# Nanobody design against a Salinisphaera plasmid stabilization system protein

Target, a plasmid stabilization system protein from Salinisphaera sp. (possibly one domain of it): MQAAKLKPYPWKRLWRTFAAGTVVQIEFLRAARAEAREQAAYYQEIEAGLDECFIDELDRILALLSAYPAIGQRIAEDVRRLDLTGFPHAVVYRLEQGRLLILAISHHRRRPGYWRGRLSN

Starting nanobody, 122 residues: QVQLQESGGGLVQAGGSLRLSCAASGNINSILSYGWYRQAPGKERELVAGIKIFGRTYYADSVKGRFTISRDNAKNTVYLQMNSLKPEDTAVYYCAVHLGGWINWGVPPHYWGQGTQVTVSS

Folding the sequences together gives this model.
Amino acid sequence: MQAAKLKPYPWKRLWRTFAAGTVVQIEFLRAARAEAREQAAYYQEIEAGLDECFIDELDRILALLSAYPAIGQRIAEDVRRLDLTGFPHAVVYRLEQGRLLILAISHHRRRPGYWRGRLSN
Amino acid sequence: QVQLQESGGGLVQAGGSLRLSCAASGNINSILSYGWYRQAPGKERELVAGIKIFGRTYYADSVKGRFTISRDNAKNTVYLQMNSLKPEDTAVYYCAVHLGGWINWGVPPHYWGQGTQVTVSS
Repeated sequence: MQAAKLKPYPWKRLWRTFAAGTVVQIEFLRAARAEAREQAAYYQEIEAGLDECFIDELDRILALLSAYPAIGQRIAEDVRRLDLTGFPHAVVYRLEQGRLLILAISHHRRRPGYWRGRLSN
Repeated sequence: QVQLQESGGGLVQAGGSLRLSCAASGNINSILSYGWYRQAPGKERELVAGIKIFGRTYYADSVKGRFTISRDNAKNTVYLQMNSLKPEDTAVYYCAVHLGGWINWGVPPHYWGQGTQVTVSS
């Protein structure tokens, strides 16, 4: 589906929410970046435009995490997850001082906790 | 932390084409977007085109259909192909990047290049 011409969200409200707090820096682990690219490529093969919808939802999640880094469900001591809307994936991330490290773009069918080896080092 | 080097500017006749390049180095794994901005004399700096790390693009209405932004992931380089150039496109063009905390194109970029002059004669 091509982008609607209507404003997708009232920017004044969104901006006031984000401006209320310190914006955290986001970094992707190489494996997480690869997962995002691979899944986007898969959706592109399935249906034209579906990869764009997936990427738009990832961007929405990243913006939300930048403003509210602790919004994800805590699943381990310093690890949280936040589900994508409309896609069977979650962003799994570690909340660190001064940054948010994306550990995985985890498909719901992957073995729970498969990303735990990425916590070392 | 991130260094940006633009190239490809110059003088070109109206209707002509130029391709700008922006090579990124340093802490490139934190880059979430690349943007091309321009500033004409006496005017404010404006976003011309942008590309997010996963490929979504943005274009200002004034350049839509004439300019194309693209990225070579292997070279950490972003390009701006500028076709059908008009005298109104004359400006200093800047490459800039957003790191973490990026939520939309209205947020100020974290790092800027030095800029490259584009001059379009009538």

The site combines a target strand around Gln25 and Phe28 with helical surfaces bearing Arg33, Asp56, Asp59 and Ser66. The binder's Leu32, Ile53 and Phe54 gather on Phe28, while its Lys52 and Arg56 pair with the aspartates. All structures and binding effects here are computed, not measured.

Numbering is sequential along each chain, without an antibody scheme, and contacts name the binder residue first. Each mutant is compared with the baseline, the best design so far, and replaces it only by scoring above it.

## 1. L32Y

L32Y is predicted to bind more weakly than the starting design. Leu32, in CDR1, rests against the target's Phe28, whereas the mutant has no reliable pose. The larger, more polar tyrosine may fit poorly in these surroundings.

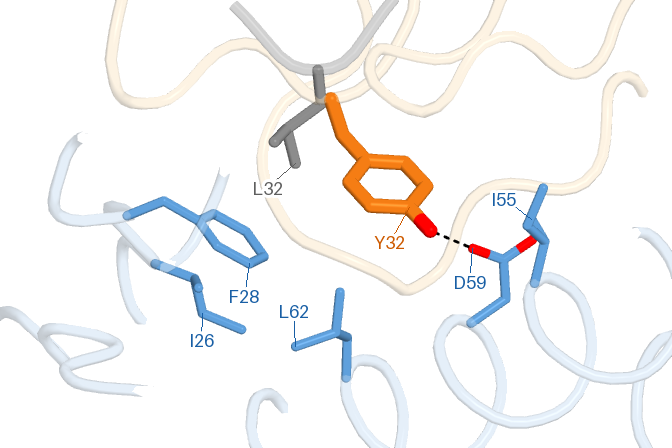
L32Y near target Ile26, Phe28 and Asp59, with the old side chain gray, the new one orange and target residues blue. These views use one predicted model apiece and draw its polar contacts as dashes; the discussion ignores those that don't recur across predictions.

## 2. N104H

With N104H, computed binding is essentially unchanged, and the baseline stays. Asn104 in CDR3 lies against the target's Trp11; histidine finds no lasting partner, and the pose moves. That contact appears dispensable.

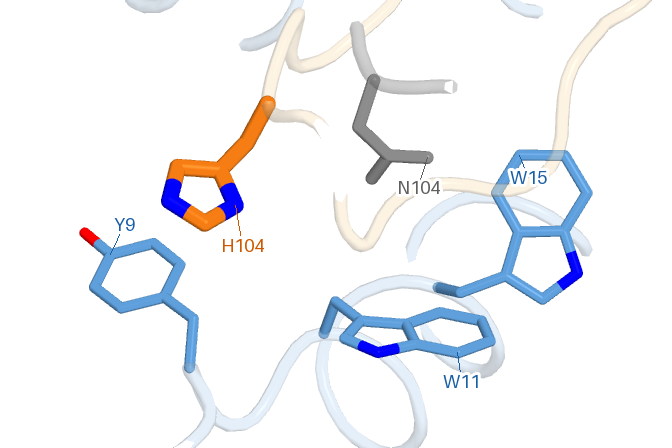
N104H with target Tyr9, Trp11 and Trp15.

## 3. K52S, N104D and H110S

K52S, N104D and H110S together score below the baseline, with no dependable pose. Serine cannot reproduce the salt bridge from CDR2's Lys52 to target Asp59. That is a plausible cost, since Asn104's contact seems expendable and His110 has no steady one, but the effects are not separated.

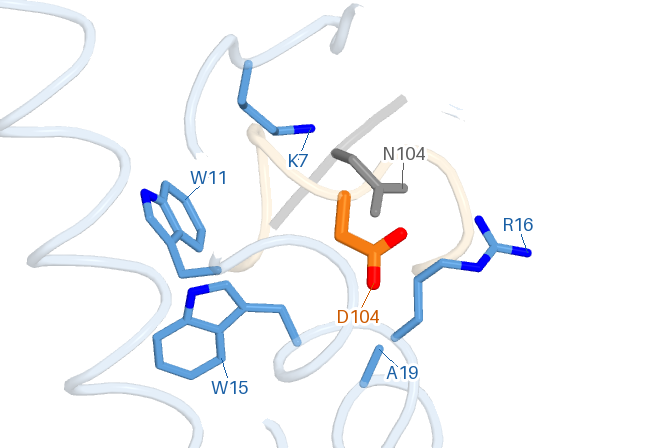
N104D with target Lys7, Trp11 and Trp15.

## 4. L99S

L99S is predicted to improve binding and becomes the baseline. Leu99 in CDR3 presses against the target's Gln25, which serine only grazes. A small polar residue may suit this polar neighbor better, though the contacts alone do not explain the gain.

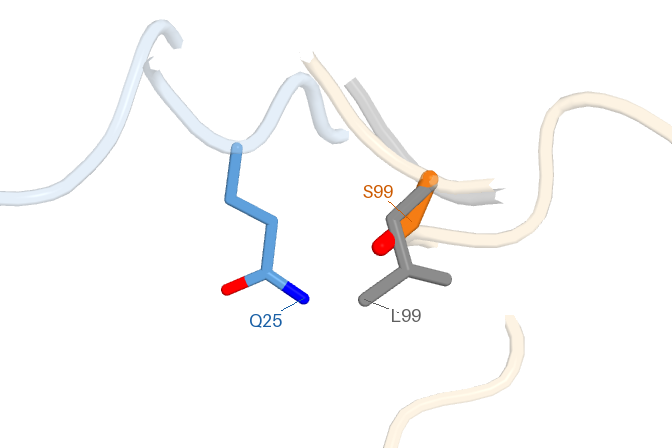
L99S beside target Gln25, with the old binder superposed on the new pose.

## 5. L32F

Computed binding goes down with L32F. Leu32 now sits against the target's Ile26, and the phenylalanine mutant cannot be placed confidently. Phenylalanine lacks tyrosine's hydroxyl, so ring size or shape may be the difficulty in this background.

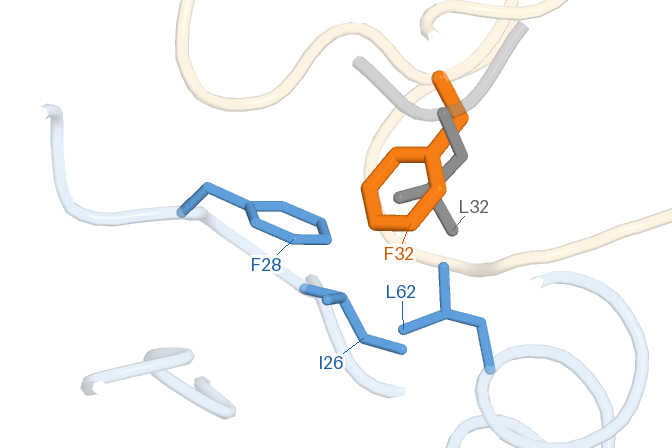
L32F with target Ile26, Phe28 and Leu62.

## 6. F54L, G101T and W105Y

The combination of F54L, G101T and W105Y is predicted to impair binding, and its pose is uncertain. Phe54 in CDR2 fills a hydrophobic patch of target Phe28, Ala36, Ile55 and Leu58, which leucine may cover less fully. Branched threonine could also disturb Gly101's backbone hydrogen bond to target Ser66. Trp105 has no steady contact to lose.

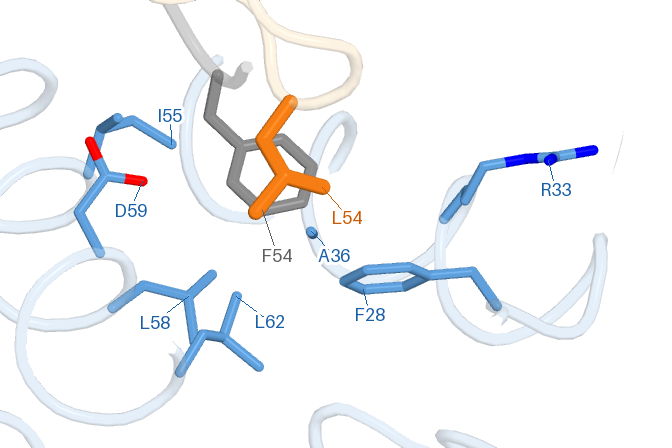
F54L among target Phe28, Ala36, Ile55 and Leu58.

## 7. N29V

N29V is predicted to bind far more weakly, with no convincing pose. Asn29 in CDR1 hydrogen-bonds to the target's Arg33 and pairs backbone to backbone with its Phe28. Valine has no polar side-chain group, and its branching may unsettle that pairing.

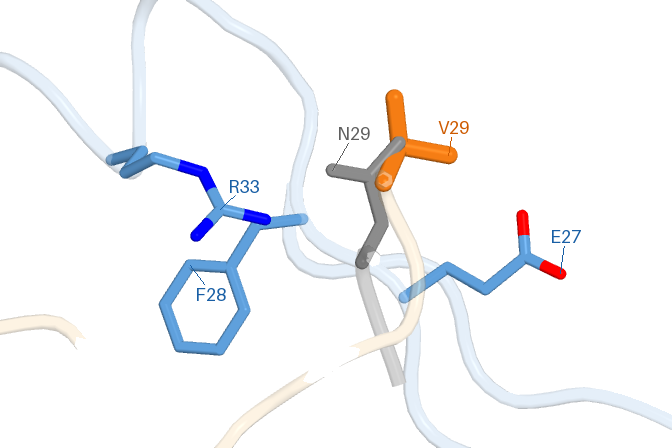
N29V with target Glu27, Phe28 and Arg33.

## 8. S30R and I103T

S30R with I103T scores above the baseline, and both are carried forward. Ser30 in CDR1 only skims the target strand, but arginine reaches Glu27 to form a salt bridge. Binder position 103 has no steady contact either way, so the bridge is the likelier, though unproven, cause.

Elsewhere, Phe54 trades target Ile55 for Leu62, and Trp102 gains contacts with Phe28 and Asp59. Asn29 loses a hydrogen bond to Arg33, and Arg56 loses a salt bridge to Glu52.

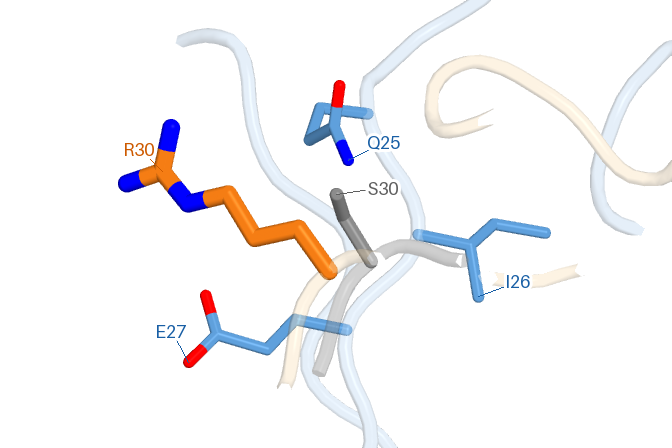
S30R with target Gln25, Ile26 and Glu27.

## 9. L32Y

On this baseline, L32Y sends computed binding sharply down. Leu32 now nestles against both Ile26 and Phe28 of the target, while the mutant has no reliable pose. With its present neighbors, the position seems to leave little room for a ring.

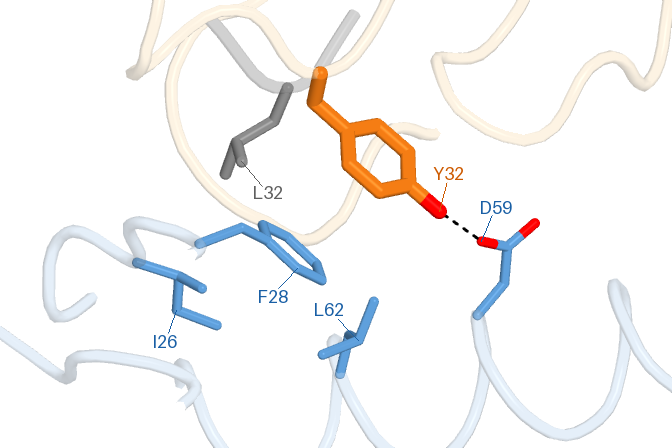
L32Y with target Ile26, Phe28, Asp59 and Leu62.

## 10. S99E

S99E scores about level with the baseline and is not kept. Ser99 brushes the target's Gln25 and Ile26, whereas glutamate makes no lasting contact. The pose shifts: Gly106 gains a backbone hydrogen bond to target Trp15, Pro108 leaves Trp11, and framework Arg71 nears the like-charged Arg37. These changes may offset one another.

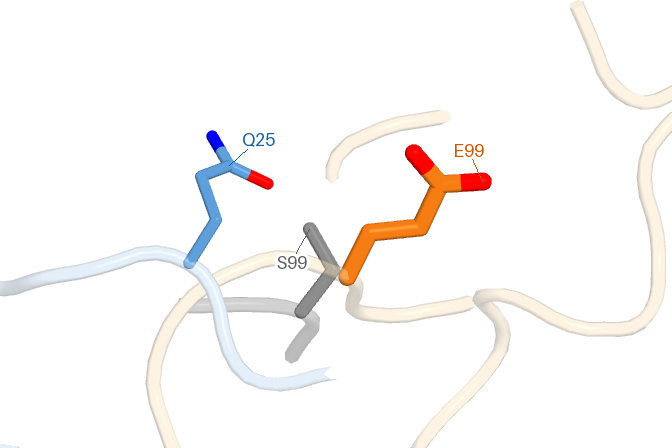
S99E beside target Gln25.

## 11. K52R and R56Y

Together, K52R and R56Y are predicted to impair binding severely, leaving no trustworthy pose. Lys52 and Arg56 form salt bridges with the target's Asp59 and Asp56, respectively. Arginine preserves the charge at 52 but tyrosine removes it at 56, making R56Y the stronger suspect.

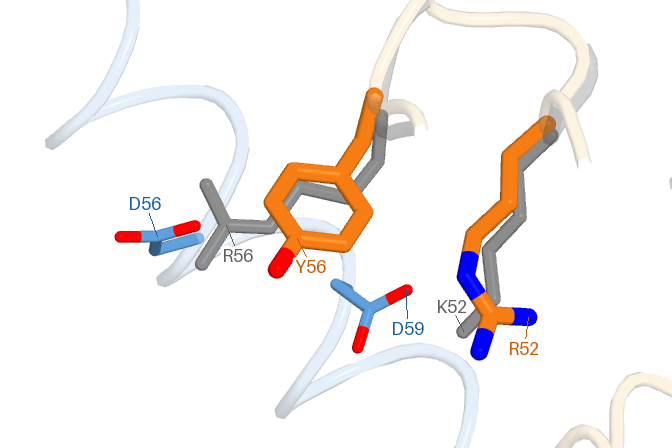
R56Y and K52R near target Asp56 and Asp59, with the mutant superposed on the earlier design's pose.

## 12. F54Y, S99E and G100Y

The mutant carrying F54Y, S99E and G100Y scores far below the baseline and has no settled pose. S99E alone is neutral, which points toward the tyrosines. One adds a hydroxyl where Phe54 meets target Phe28, Leu58 and Leu62. The other adds bulk where Gly100's backbone hydrogen-bonds to that of target Ile26. Either could be disruptive.

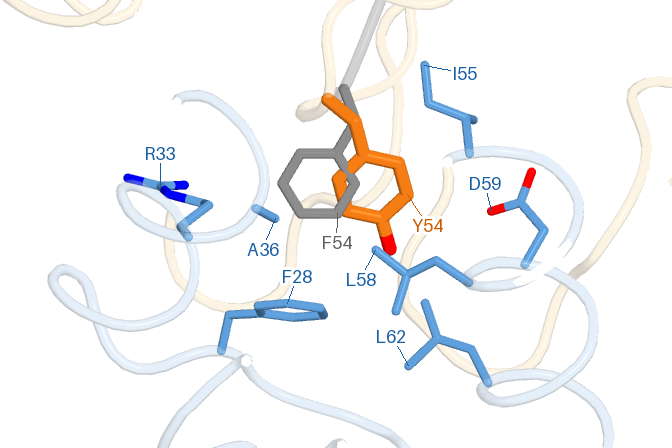
F54Y among target Phe28, Ala36, Leu58 and Leu62.

## 13. L32W, G101Y and H110D

Computed binding falls steeply with L32W, G101Y and H110D, and no reliable pose emerges. Large rings replace Leu32, against target Ile26 and Phe28, and Gly101, close to Val23, Val24 and Ser66. Crowding is plausible at both sites. His110 only grazes target Trp15, so it has little contact to lose.

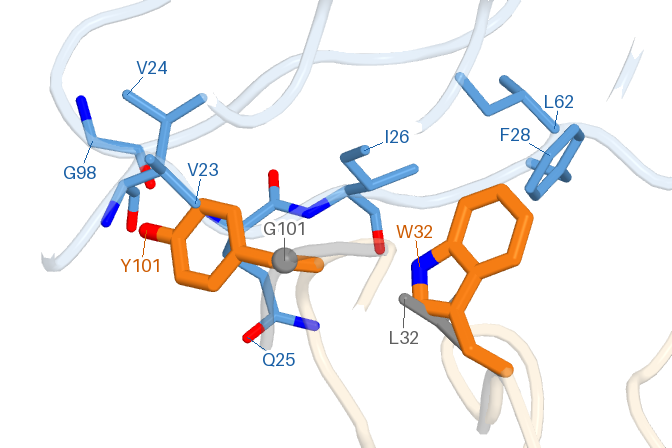
G101Y and L32W near target Val23, Val24, Ile26 and Phe28, with the mutant superposed on the earlier design's pose.

## 14. N29L, L32F and G106L

A mutant with N29L, L32F and G106L is predicted to bind much more weakly, and its placement is uncertain. It alters Asn29, whose backbone hydrogen-bonds to target Arg33, and Leu32, against Ile26 and Phe28. Both substitutions echo earlier unfavorable ones. Gly106 only brushes target Leu14, and its share of the effect is unknown.

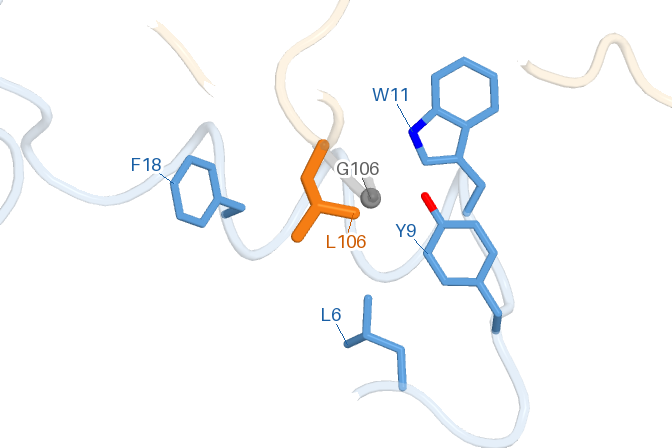
G106L with target Leu6, Tyr9, Trp11 and Phe18.

## 15. R30S and I53S

R30S plus I53S scores far below the baseline, without a dependable pose. The first removes the salt bridge to target Glu27, and the second puts a small polar residue where Ile53 covers Phe28. Earlier baselines hold a pose with Ser30, suggesting that losing the isoleucine matters too.

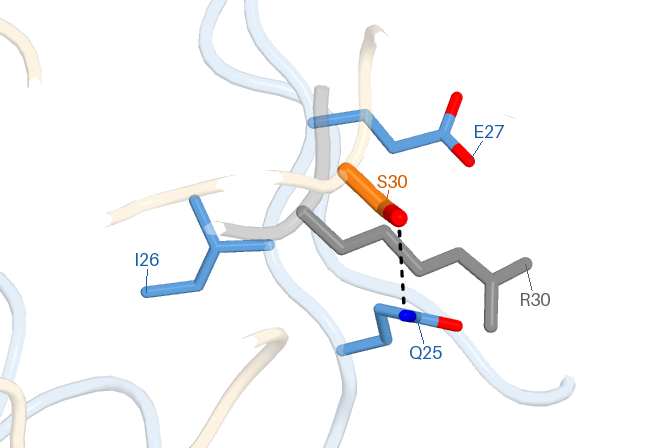
R30S with target Gln25, Ile26 and Glu27.

## 16. K52R, G101A and W102T

K52R, G101A and W102T together are predicted to bind more tightly, and all three enter the baseline. Arg52 lies against target Asp59 without lysine's salt bridge. Ala101 meets Leu62 and hydrogen-bonds through its backbone to Ser66, where glycine makes only glancing contact. Thr102 has no steady partner, giving up tryptophan's contacts with Phe28, Asp59, Leu62, Ala63 and Ser66.

The pose shifts. Asn27 and Asn29 engage target Glu27, and Asn29 regains backbone pairing with Phe28 while losing its backbone bond to Arg33. Phe54 leaves Leu62, and Arg71 moves away from the like-charged Arg33. Removing the bulky tryptophan may let CDR1 seat better, but no substitution can be credited alone.

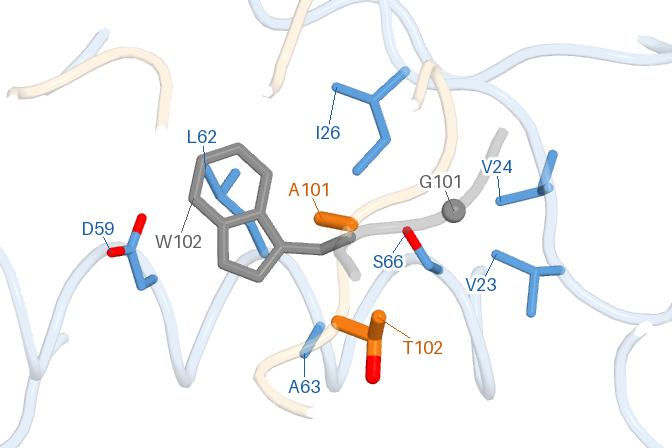
W102T and G101A with target Asp59, Leu62, Ala63 and Ser66.

## 17. N27Y and P108L

N27Y with P108L is predicted to impair binding greatly. Asn27's hydrogen bond to target Glu27 disappears, as does Pro108's packing against Trp15 and Phe18, and neither replacement finds a steady partner. The pose moves, and Arg30 and Ser99 lose contact with target Gln25. Either the lost bond or the loss of proline's rigidity could be responsible.

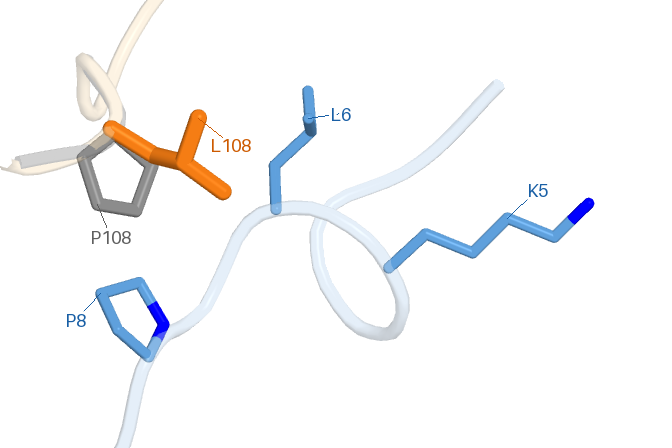
P108L near target Lys5, Leu6 and Pro8, with the old binder superposed on the new pose.

## 18. L32Y, V107G and P109A

Computed binding goes up with L32Y, V107G and P109A, and all three are kept. Tyr32 retains leucine's contact with target Ile26, drops Phe28 and hydrogen-bonds to Asp59. Gly107 and Ala109 give up their predecessors' packing on target Phe18 and Trp15. Phe54 regains Leu62 and Ala101 reaches Ala63, while Ile53 leaves Arg33.

Tyrosine is unfavorable here on two earlier baselines. Removing Trp102, changing Lys52 or loosening CDR3 may have made room for it, but these explanations are untested.

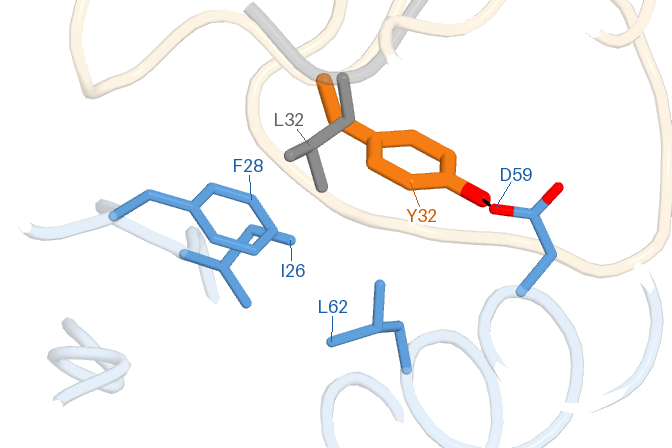
L32Y with target Ile26, Phe28, Asp59 and Leu62.

## The resulting design

Mutant 18 is the best design, with a confidently modelled interface and computed binding far above the start. It carries S30R, L32Y, K52R, L99S, G101A, W102T, I103T, V107G and P109A.

Final sequence: QVQLQESGGGLVQAGGSLRLSCAASGNINRIYSYGWYRQAPGKERELVAGIRIFGRTYYADSVKGRFTISRDNAKNTVYLQMNSLKPEDTAVYYCAVHSGATTNWGGPAHYWGQGTQVTVSS

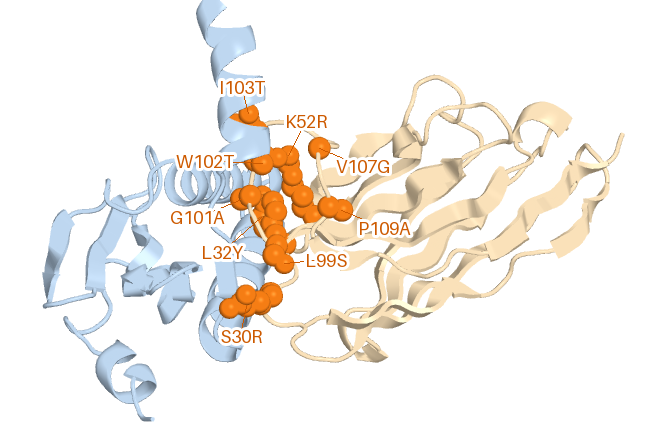
The whole final complex, with the target pale blue, the binder pale orange and side chains that differ from the start as orange spheres.

## What the target wants

The predictions favor a hydrophobic center, with binder Ile53 and Phe54 on target Phe28 and Phe54 extending to Ile55, Leu58 and Leu62. Around it they favor polar partners: Asn27 and Arg30 for target Glu27, Asn29 for Arg33 and the Phe28 backbone, and Arg56 for Asp56. Binder position 52 stays positively charged in every baseline.

In CDR3, small residues fare best at 99 to 101, where the backbone bonds to target Ile26 and Ser66. Contacts with the target's Trp11, Trp15 and Phe18 appear expendable. Binder position 32 depends on context: leucine is favored in the earlier backgrounds, while tyrosine reaches Asp59 in the remodelled one.

The predictions argue against hydrophobic replacements for Asn29 and, less directly because the substitutions are grouped, against rings at 100 or 101, removing the charge at 56, or altering Ile53 and Phe54.